Target, ribonuclease HII from Campylobacter hominis: MKICGIDEAGRGPLAGPLHIAGCILNKQIEGLKDSKKLSEKRREILYEEIIKNSTYKIVKFSAAQIDKFGLSKCLKLGLNELVDFFAPFEVKIIFDGNSKFGAEGFETMVKADDKIKEVSAASILAKVSRDRVMRNFDIKFPFYDFAKNKGYGSKAHIEAIQKYGYCEIHRKSFHLKHLQGILEF

Starting design, a 90-residue minibinder: PPRFTRAEIEEVLAAAERSRRKVARAGRVTRDARSIQQNLLRISARALARFDDPDGEVARELRDVAYEMIRDLGPDDEVARRVRRALERM

Predicted starting complex, target first:
Amino acid sequence: MKICGIDEAGRGPLAGPLHIAGCILNKQIEGLKDSKKLSEKRREILYEEIIKNSTYKIVKFSAAQIDKFGLSKCLKLGLNELVDFFAPFEVKIIFDGNSKFGAEGFETMVKADDKIKEVSAASILAKVSRDRVMRNFDIKFPFYDFAKNKGYGSKAHIEAIQKYGYCEIHRKSFHLKHLQGILEF
Amino acid sequence: PPRFTRAEIEEVLAAAERSRRKVARAGRVTRDARSIQQNLLRISARALARFDDPDGEVARELRDVAYEMIRDLGPDDEVARRVRRALERM
């Protein structure tokens, strides 16, 4: 039975979208082993190989959607959408992690992206597609260094929020009581 | 709240001018341009409130560009209205 791997990128960041990817490999793809050790450039190359040689889907939730629904609900909705998309392929579905977020129709496996090539491919799809979005947001909102931090809450990113305030893609629901009033003039 | 240096005011001014040039070339304020200008307008107001030389040339230039962005966004834009009030109190 073929495997569909699912993984997400962007649960932890203070800004930007959540991406959840599902992937069935149609051909053998070299280099999926140890993909976490790859440079950003090599992950981009592997991403292009995966999209050419797989059946895949990427579900995305904006920062505004995360603020509206909550992160767990977005994960539930995205997992359900992927299960529905892959149901016709009669595959075993494995999601990287230890929680189903209330969705059903798949198995969970901790560190599945290290163990299962299809999950490793999904991890690359989620991360690279999200990283590309964050690089574009760096152009639109240049004072937060999104090209480097990818929206994660480094000290420098938090300092930028304190100095410049939130921008449109910040997840305002994520925090940040000590930042109340930052958006006031 | 953190203070702004002259160099930081100049960076904000440059970003605002770039955004205005893109709007001028497009001939309209697109949805993306609106979001970008709203962000720059909020930053501009914060910077002007936290700069040590509010009557200096760079501060006046940033205020002028901010008023142009307010005009471009239009009277129905909530960010433009709020920033206009903030600038008028300075």

The site combines the target's aromatic loop residues F141, F143 and Y144, its helical residues K140, K163 and Y164, nearby E168, and a tail ending in E184 and F185. The binder meets it with an opening loop and helices 1, 2 and 4. Below, residues numbered above 90 belong to the target, and all others to the binder. All structures and binding effects here are computed estimates that only experiments could confirm.

## Design 1

Problem: In helix 1, E8 rests against the target's K163 and forms a salt bridge with it, while E11 grazes F143. What does E8→D/E11→R do?

Solution: The modelled interaction gets slightly stronger, and this becomes the working design. D8 keeps the salt bridge. R11 lies against F143 and hydrogen-bonds to Y164 and the P142 backbone. Either replacement could account for the gain.

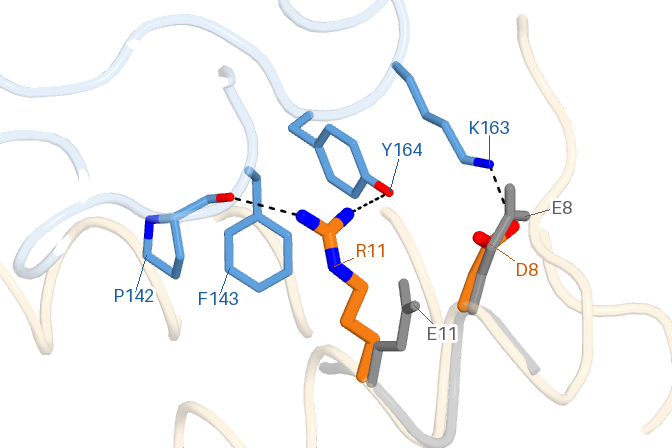
E8→D/E11→R beside P142, F143, K163 and Y164, with old side chains gray, new ones orange and target residues blue. Only one of the repeated predictions is pictured each time, with dashes for its possible hydrogen bonds; only those that persist from model to model count as bonds in the text.

## Design 2

Problem: R11 now touches P142, F143 and Y164. What follows from reversing it alone, R11→E?

Solution: Predicted binding is about the same, and R11 stays. Glutamate only brushes F143 and Y164, so arginine's extra contacts apparently add little.

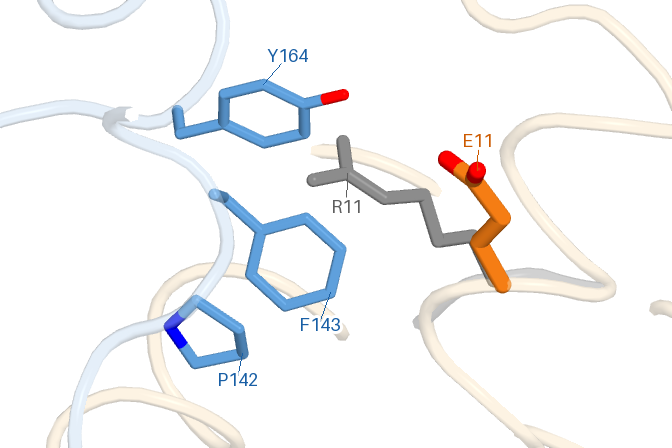
R11→E beside target P142, F143 and Y164.

## Design 3

Problem: P2, in the opening loop, rests on the target's Q162 and K163. How does P2→I fare?

Solution: It is predicted to be tolerated, without gain, and is not kept. Isoleucine touches the same residues, suggesting that either nonpolar side chain serves.

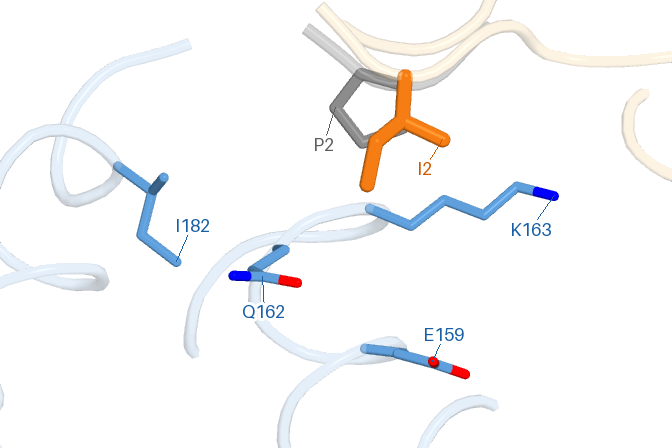
P2→I near target E159, Q162, K163 and I182.

## Design 4

Problem: R11 and A15 contact F143, D32 in helix 2 pairs with K140, and E57 in helix 3 has no steady target contact. What about R11→E/A15→P/D32→E/E57→P?

Solution: Predicted binding is far weaker. P15 still touches F143, but E11 hardly does, and E32 meets K140 without a salt bridge. Proline disrupts helical hydrogen bonding, making P15 and P57 likely culprits, though neither is tested alone.

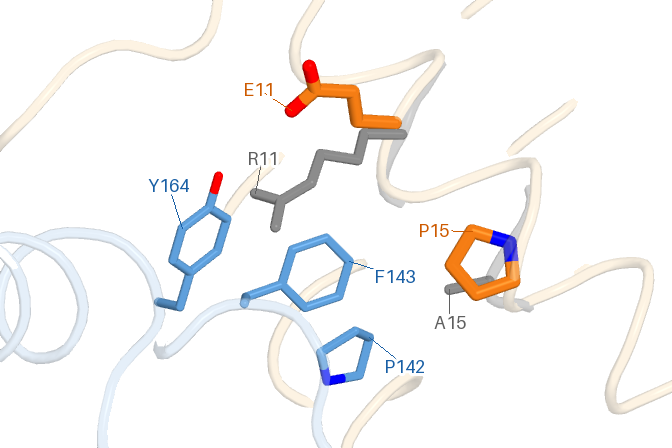
R11→E/A15→P beside target P142, F143 and Y164.

## Design 5

Problem: N39, in helix 2, sits against F141 and hydrogen-bonds to Y144. What does N39→M do?

Solution: The modelled interaction gets weaker. Methionine touches F141, F143 and C167 but loses the hydrogen bond. A compact polar side chain seems to suit this spot, despite the surrounding rings.

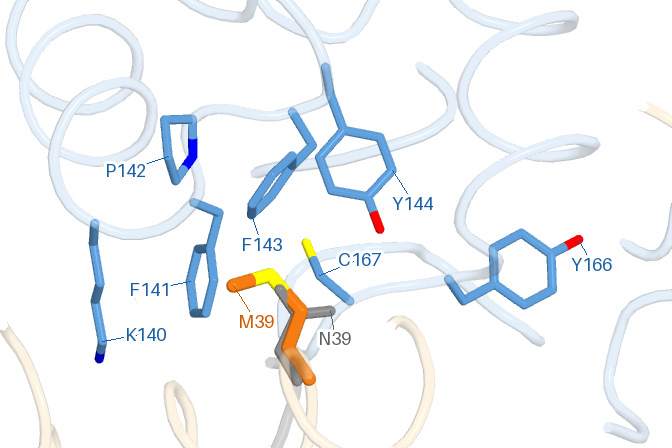
N39→M among target K140, F141, P142, F143, Y144, Y166 and C167.

## Design 6

Problem: S35, in helix 2, hydrogen-bonds to the target's E168. What comes of S35→Y?

Solution: The replacement is predicted to be damaging. Tyrosine leans on E168 without that bond, probably because its hydroxyl sits too far out to stand in for serine's.

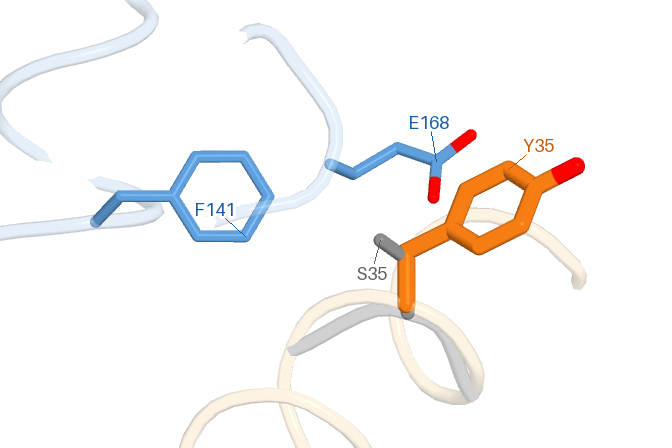
S35→Y beside target F141 and E168.

## Design 7

Problem: V12, in helix 1, touches F143. How does V12→L fare?

Solution: Predicted binding is stronger, and L12 enters the working design. Leucine also meets F143, while R42 and R46 gain contact with E184, R42 through a salt bridge. The larger side chain may subtly reseat the binder.

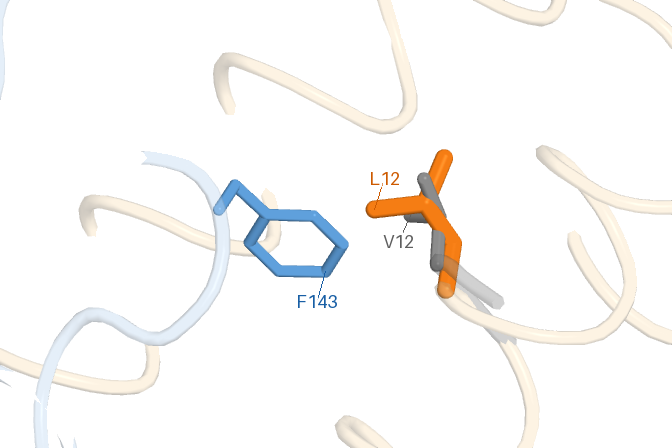
V12→L beside target F143.

## Design 8

Problem: L12 lies against F143, and E61 in helix 3 has no lasting target contact. What does L12→V/E61→R do?

Solution: The modelled interaction is essentially unchanged, so the working design stands. V12 still meets F143, R61 finds no partner, and the R42 salt bridge disappears. The contacts do not explain why losing leucine costs nothing here.

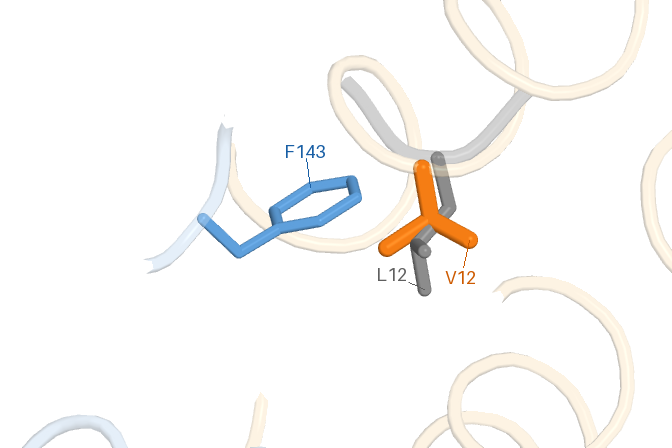
L12→V beside target F143.

## Design 9

Problem: P2 touches K163, D32 pairs with K140, I43 in helix 2 meets F143 and Y164, and R82 in helix 4 engages E184 and F185. What about P2→E/D32→E/I43→W/R82→Y?

Solution: Predicted binding is weaker. The binder sits differently: E2 and Y82 lack steady contacts, E32 hydrogen-bonds to N136, and W43 keeps only F143. Tryptophan's bulk may force the shift, but any of the replacements could contribute.

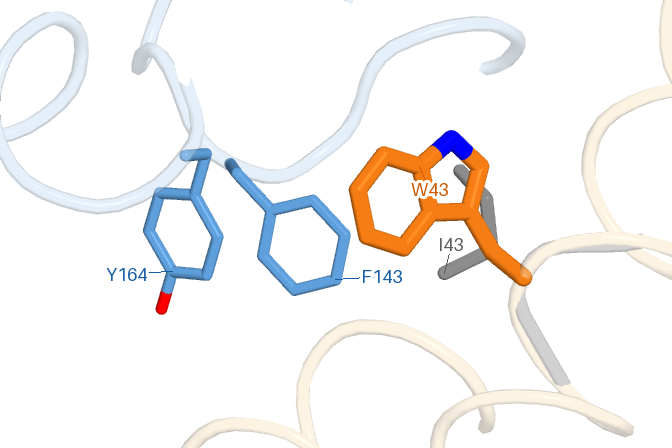
I43→W beside target F143 and Y164, with the earlier binder overlaid on the new model.

## Design 10

Problem: F4, in the opening loop, lies against K163 and Y164. What follows from F4→A?

Solution: The modelled interaction gets much weaker, and the binder can no longer be placed reliably. The ring probably anchors the loop by covering surface that alanine's methyl group cannot reach.

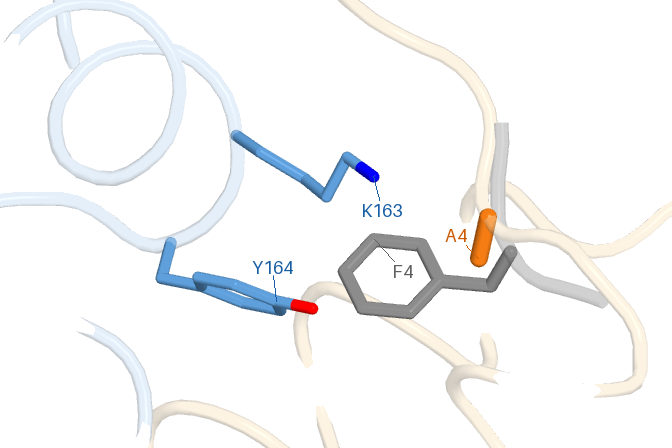
F4→A beside target K163 and Y164.

## Design 11

Problem: D8 pairs with K163, while K22, further along helix 1, has no steady target partner. How does D8→E/K22→R fare?

Solution: The pair is predicted to be damaging. E8 keeps the salt bridge, but R42 and R46 lose their packing against E184. A preference for the shorter aspartate would fit design 1, although neither design isolates it.

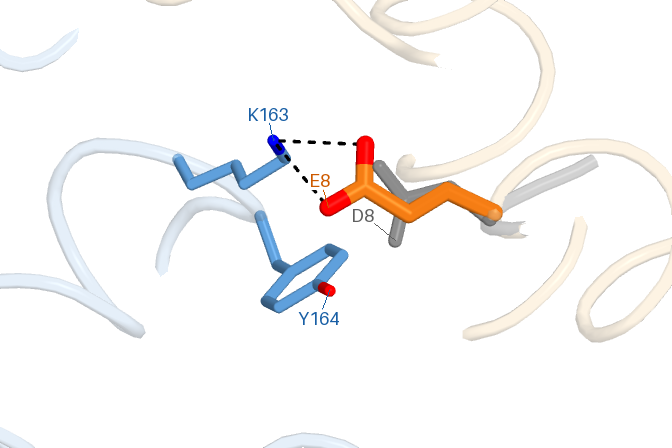
D8→E beside target K163 and Y164.

## Design 12

Problem: R42, in helix 2, lies along E184 and F185, forming a salt bridge with E184. What does R42→V do?

Solution: Predicted binding holds level, and the replacement is not kept. Valine retains only the F185 contact, suggesting that the salt bridge is dispensable.

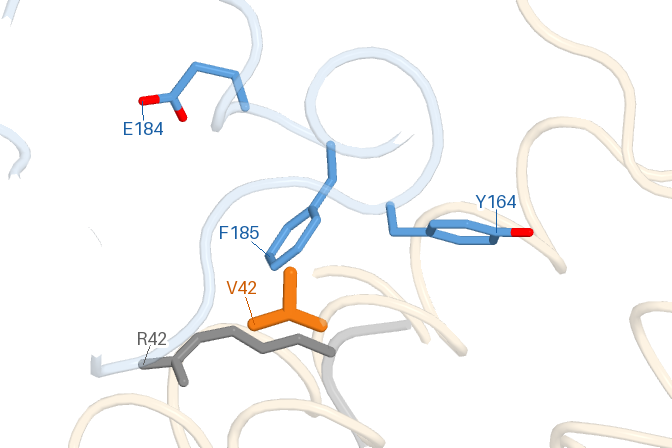
R42→V near target Y164, E184 and F185.

## Design 13

Problem: I36, in helix 2, presses against K140. What comes of I36→A?

Solution: The modelled interaction gets weaker. Alanine scarcely reaches K140 or F141. Lysine has a long nonpolar stem, which isoleucine probably covers better.

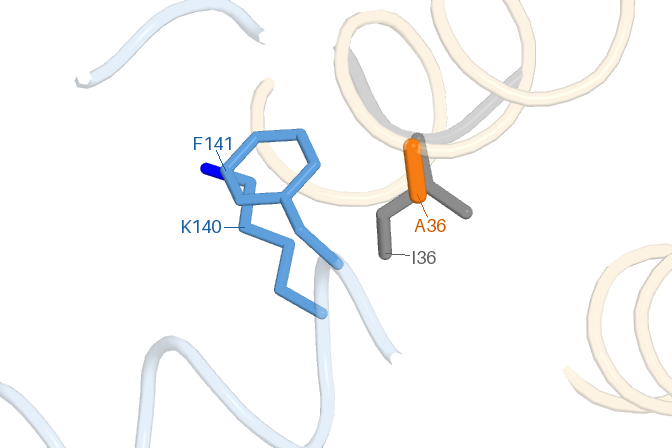
I36→A beside target K140 and F141.

## Design 14

Problem: D64, in helix 3, makes no steady contact with the target. What does the charge reversal D64→R do?

Solution: It is predicted to be tolerated, with no advantage, and is set aside. Arginine finds no target partner either, which likely explains the indifference.

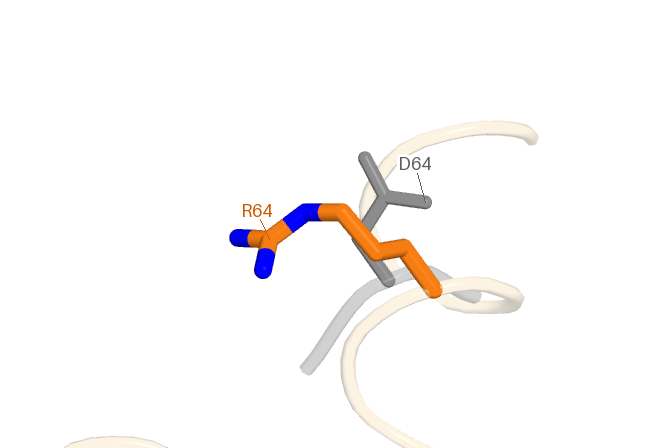
D64→R, with no target residue near enough to draw.

## Design 15

Problem: F4 touches K163 and Y164, R11 meets P142 and F143, and S35 meets F141 and E168. R46, in helix 2, hydrogen-bonds to the backbones of Q162, K163 and L183. What about F4→E/R11→F/S35→N/R46→I?

Solution: Predicted binding is far weaker, with no dependable placement of the binder. Given design 10, losing F4 might suffice, and isoleucine cannot supply arginine's side-chain hydrogen bonds. The individual effects remain unresolved.

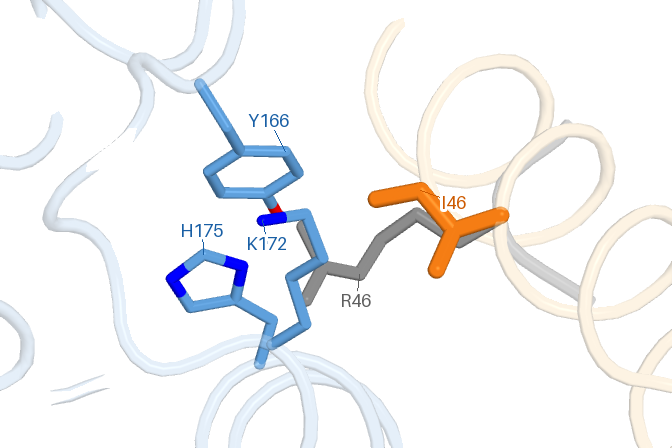
R46→I near target Y166, K172 and H175, with the earlier binder overlaid on the new model.

## Design 16

Problem: P2 touches K163, R11 lies on F143, S35 bonds to E168, and R46 bonds to the target's backbone. How does P2→D/R11→L/S35→K/R46→M fare?

Solution: The set is predicted to be severely damaging. The binder's position becomes uncertain even with F4 present. Losing R46's hydrogen bonds is a plausible cause, though the other replacements may share the blame.

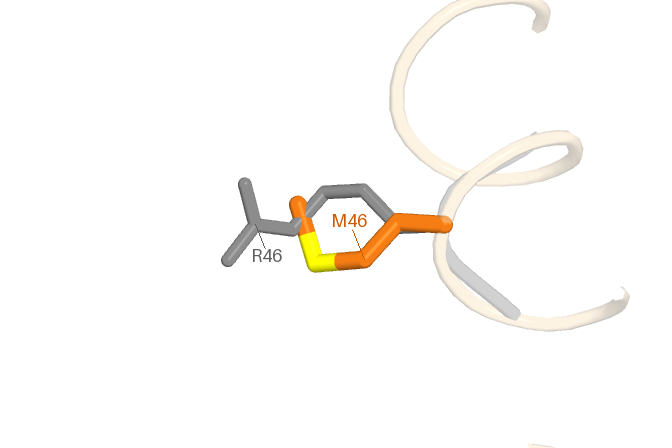
R46→M, with the earlier binder overlaid on the new model and no target residue near enough to draw.

## Design 17

Problem: L12 touches F143, and R42 engages E184 and F185. Neither I9, in helix 1, nor D64 has a steady target contact. What does I9→M/L12→V/R42→G/D64→R do?

Solution: The combination is predicted to be advantageous and becomes the working design. V12 keeps F143, G42 only skims F185, and M9 and R64 stay off the interface. N39 gains C167, R46 trades its Q162 and K163 backbone bonds for Y164, and R50 bonds to the K163 backbone. Removing R42's bulk may let helix 2 settle differently, but no single replacement can be credited.

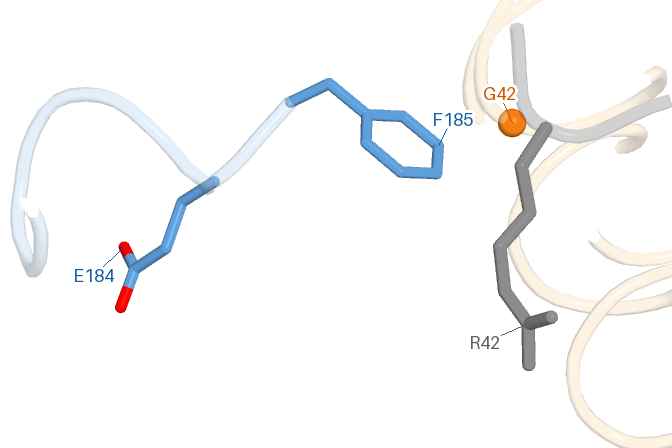
R42→G beside target E184 and F185.

## Design 18

Problem: R11 hydrogen-bonds to the backbone of P142, and R46 to those of Y164 and L183. Both also lie against aromatic rings. What follows from R11→M/R46→M?

Solution: The modelled interaction gets much weaker, and no reliable arrangement emerges. Methionine offers length without arginine's charge or hydrogen-bond donors. Since position 11 accepts glutamate in design 2, losing R46 is the likelier cause.

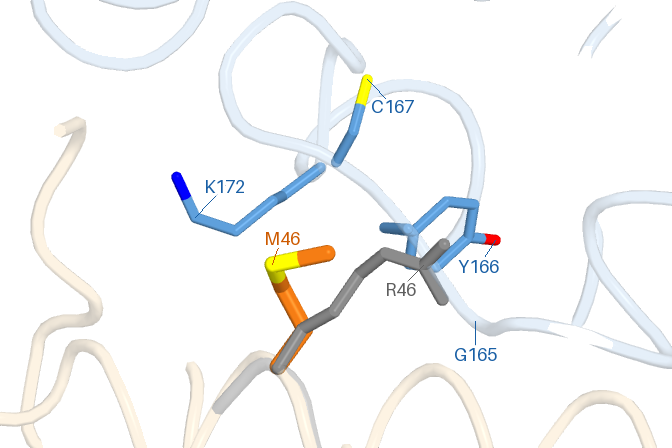
R46→M near target G165, Y166, C167 and K172, with the earlier binder overlaid on the new model.

## Design 19

Problem: S35 still hydrogen-bonds to E168. How does S35→I fare?

Solution: Predicted binding is slightly weaker, so serine stays. Isoleucine rests against F141 and E168 but, as with tyrosine, packing apparently does not repay the lost hydrogen bond.

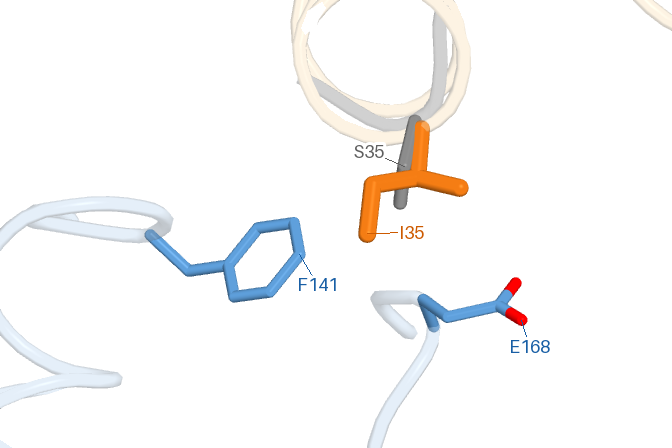
S35→I beside target F141 and E168.

## What this target wants

Design 17 is the best overall, carrying E8→D/I9→M/E11→R/R42→G/D64→R, and its predicted binding is far stronger than the starting design's.

Final sequence: PPRFTRADMERVLAAAERSRRKVARAGRVTRDARSIQQNLLGISARALARFDDPDGEVARELRRVAYEMIRDLGPDDEVARRVRRALERM

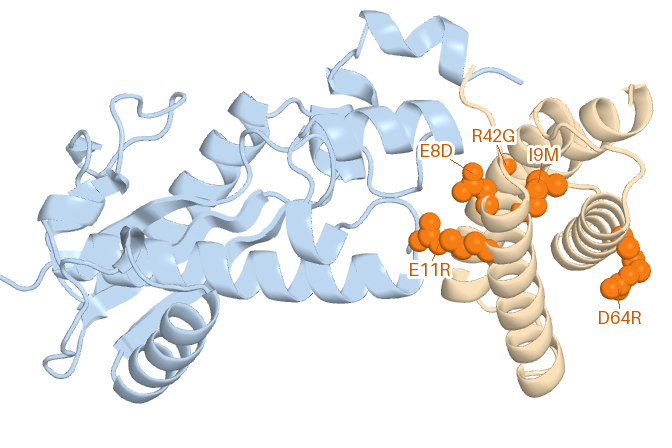
The final complex, with the target pale blue, the binder pale orange and side chains that differ from the start as orange spheres.

The predictions favor a binder with an aromatic ring at position 4 against the target's K163 and Y164, and a substantial nonpolar side chain at 36 against K140. Small hydrogen-bonding residues are preferred at 35 and 39, facing E168 and Y144. Arginine at 46 appears central to holding the target's backbone, although it is never replaced alone.

The best model also pairs D8 with K163, surrounds F143 with R11, V12, A15 and I43, and covers F185 with A45, R46, V83 and A86. Positions 2, 11, 42 and 64 allow some variation, and position 12 takes valine or leucine depending on the other replacements.

The predictions argue against trimming F4 or I36 to alanine and against exchanging the hydrogen bonds at 35 and 39 for bulk. Less directly, they also disfavor a nonpolar residue at 46, tryptophan at 43 and prolines within the helices.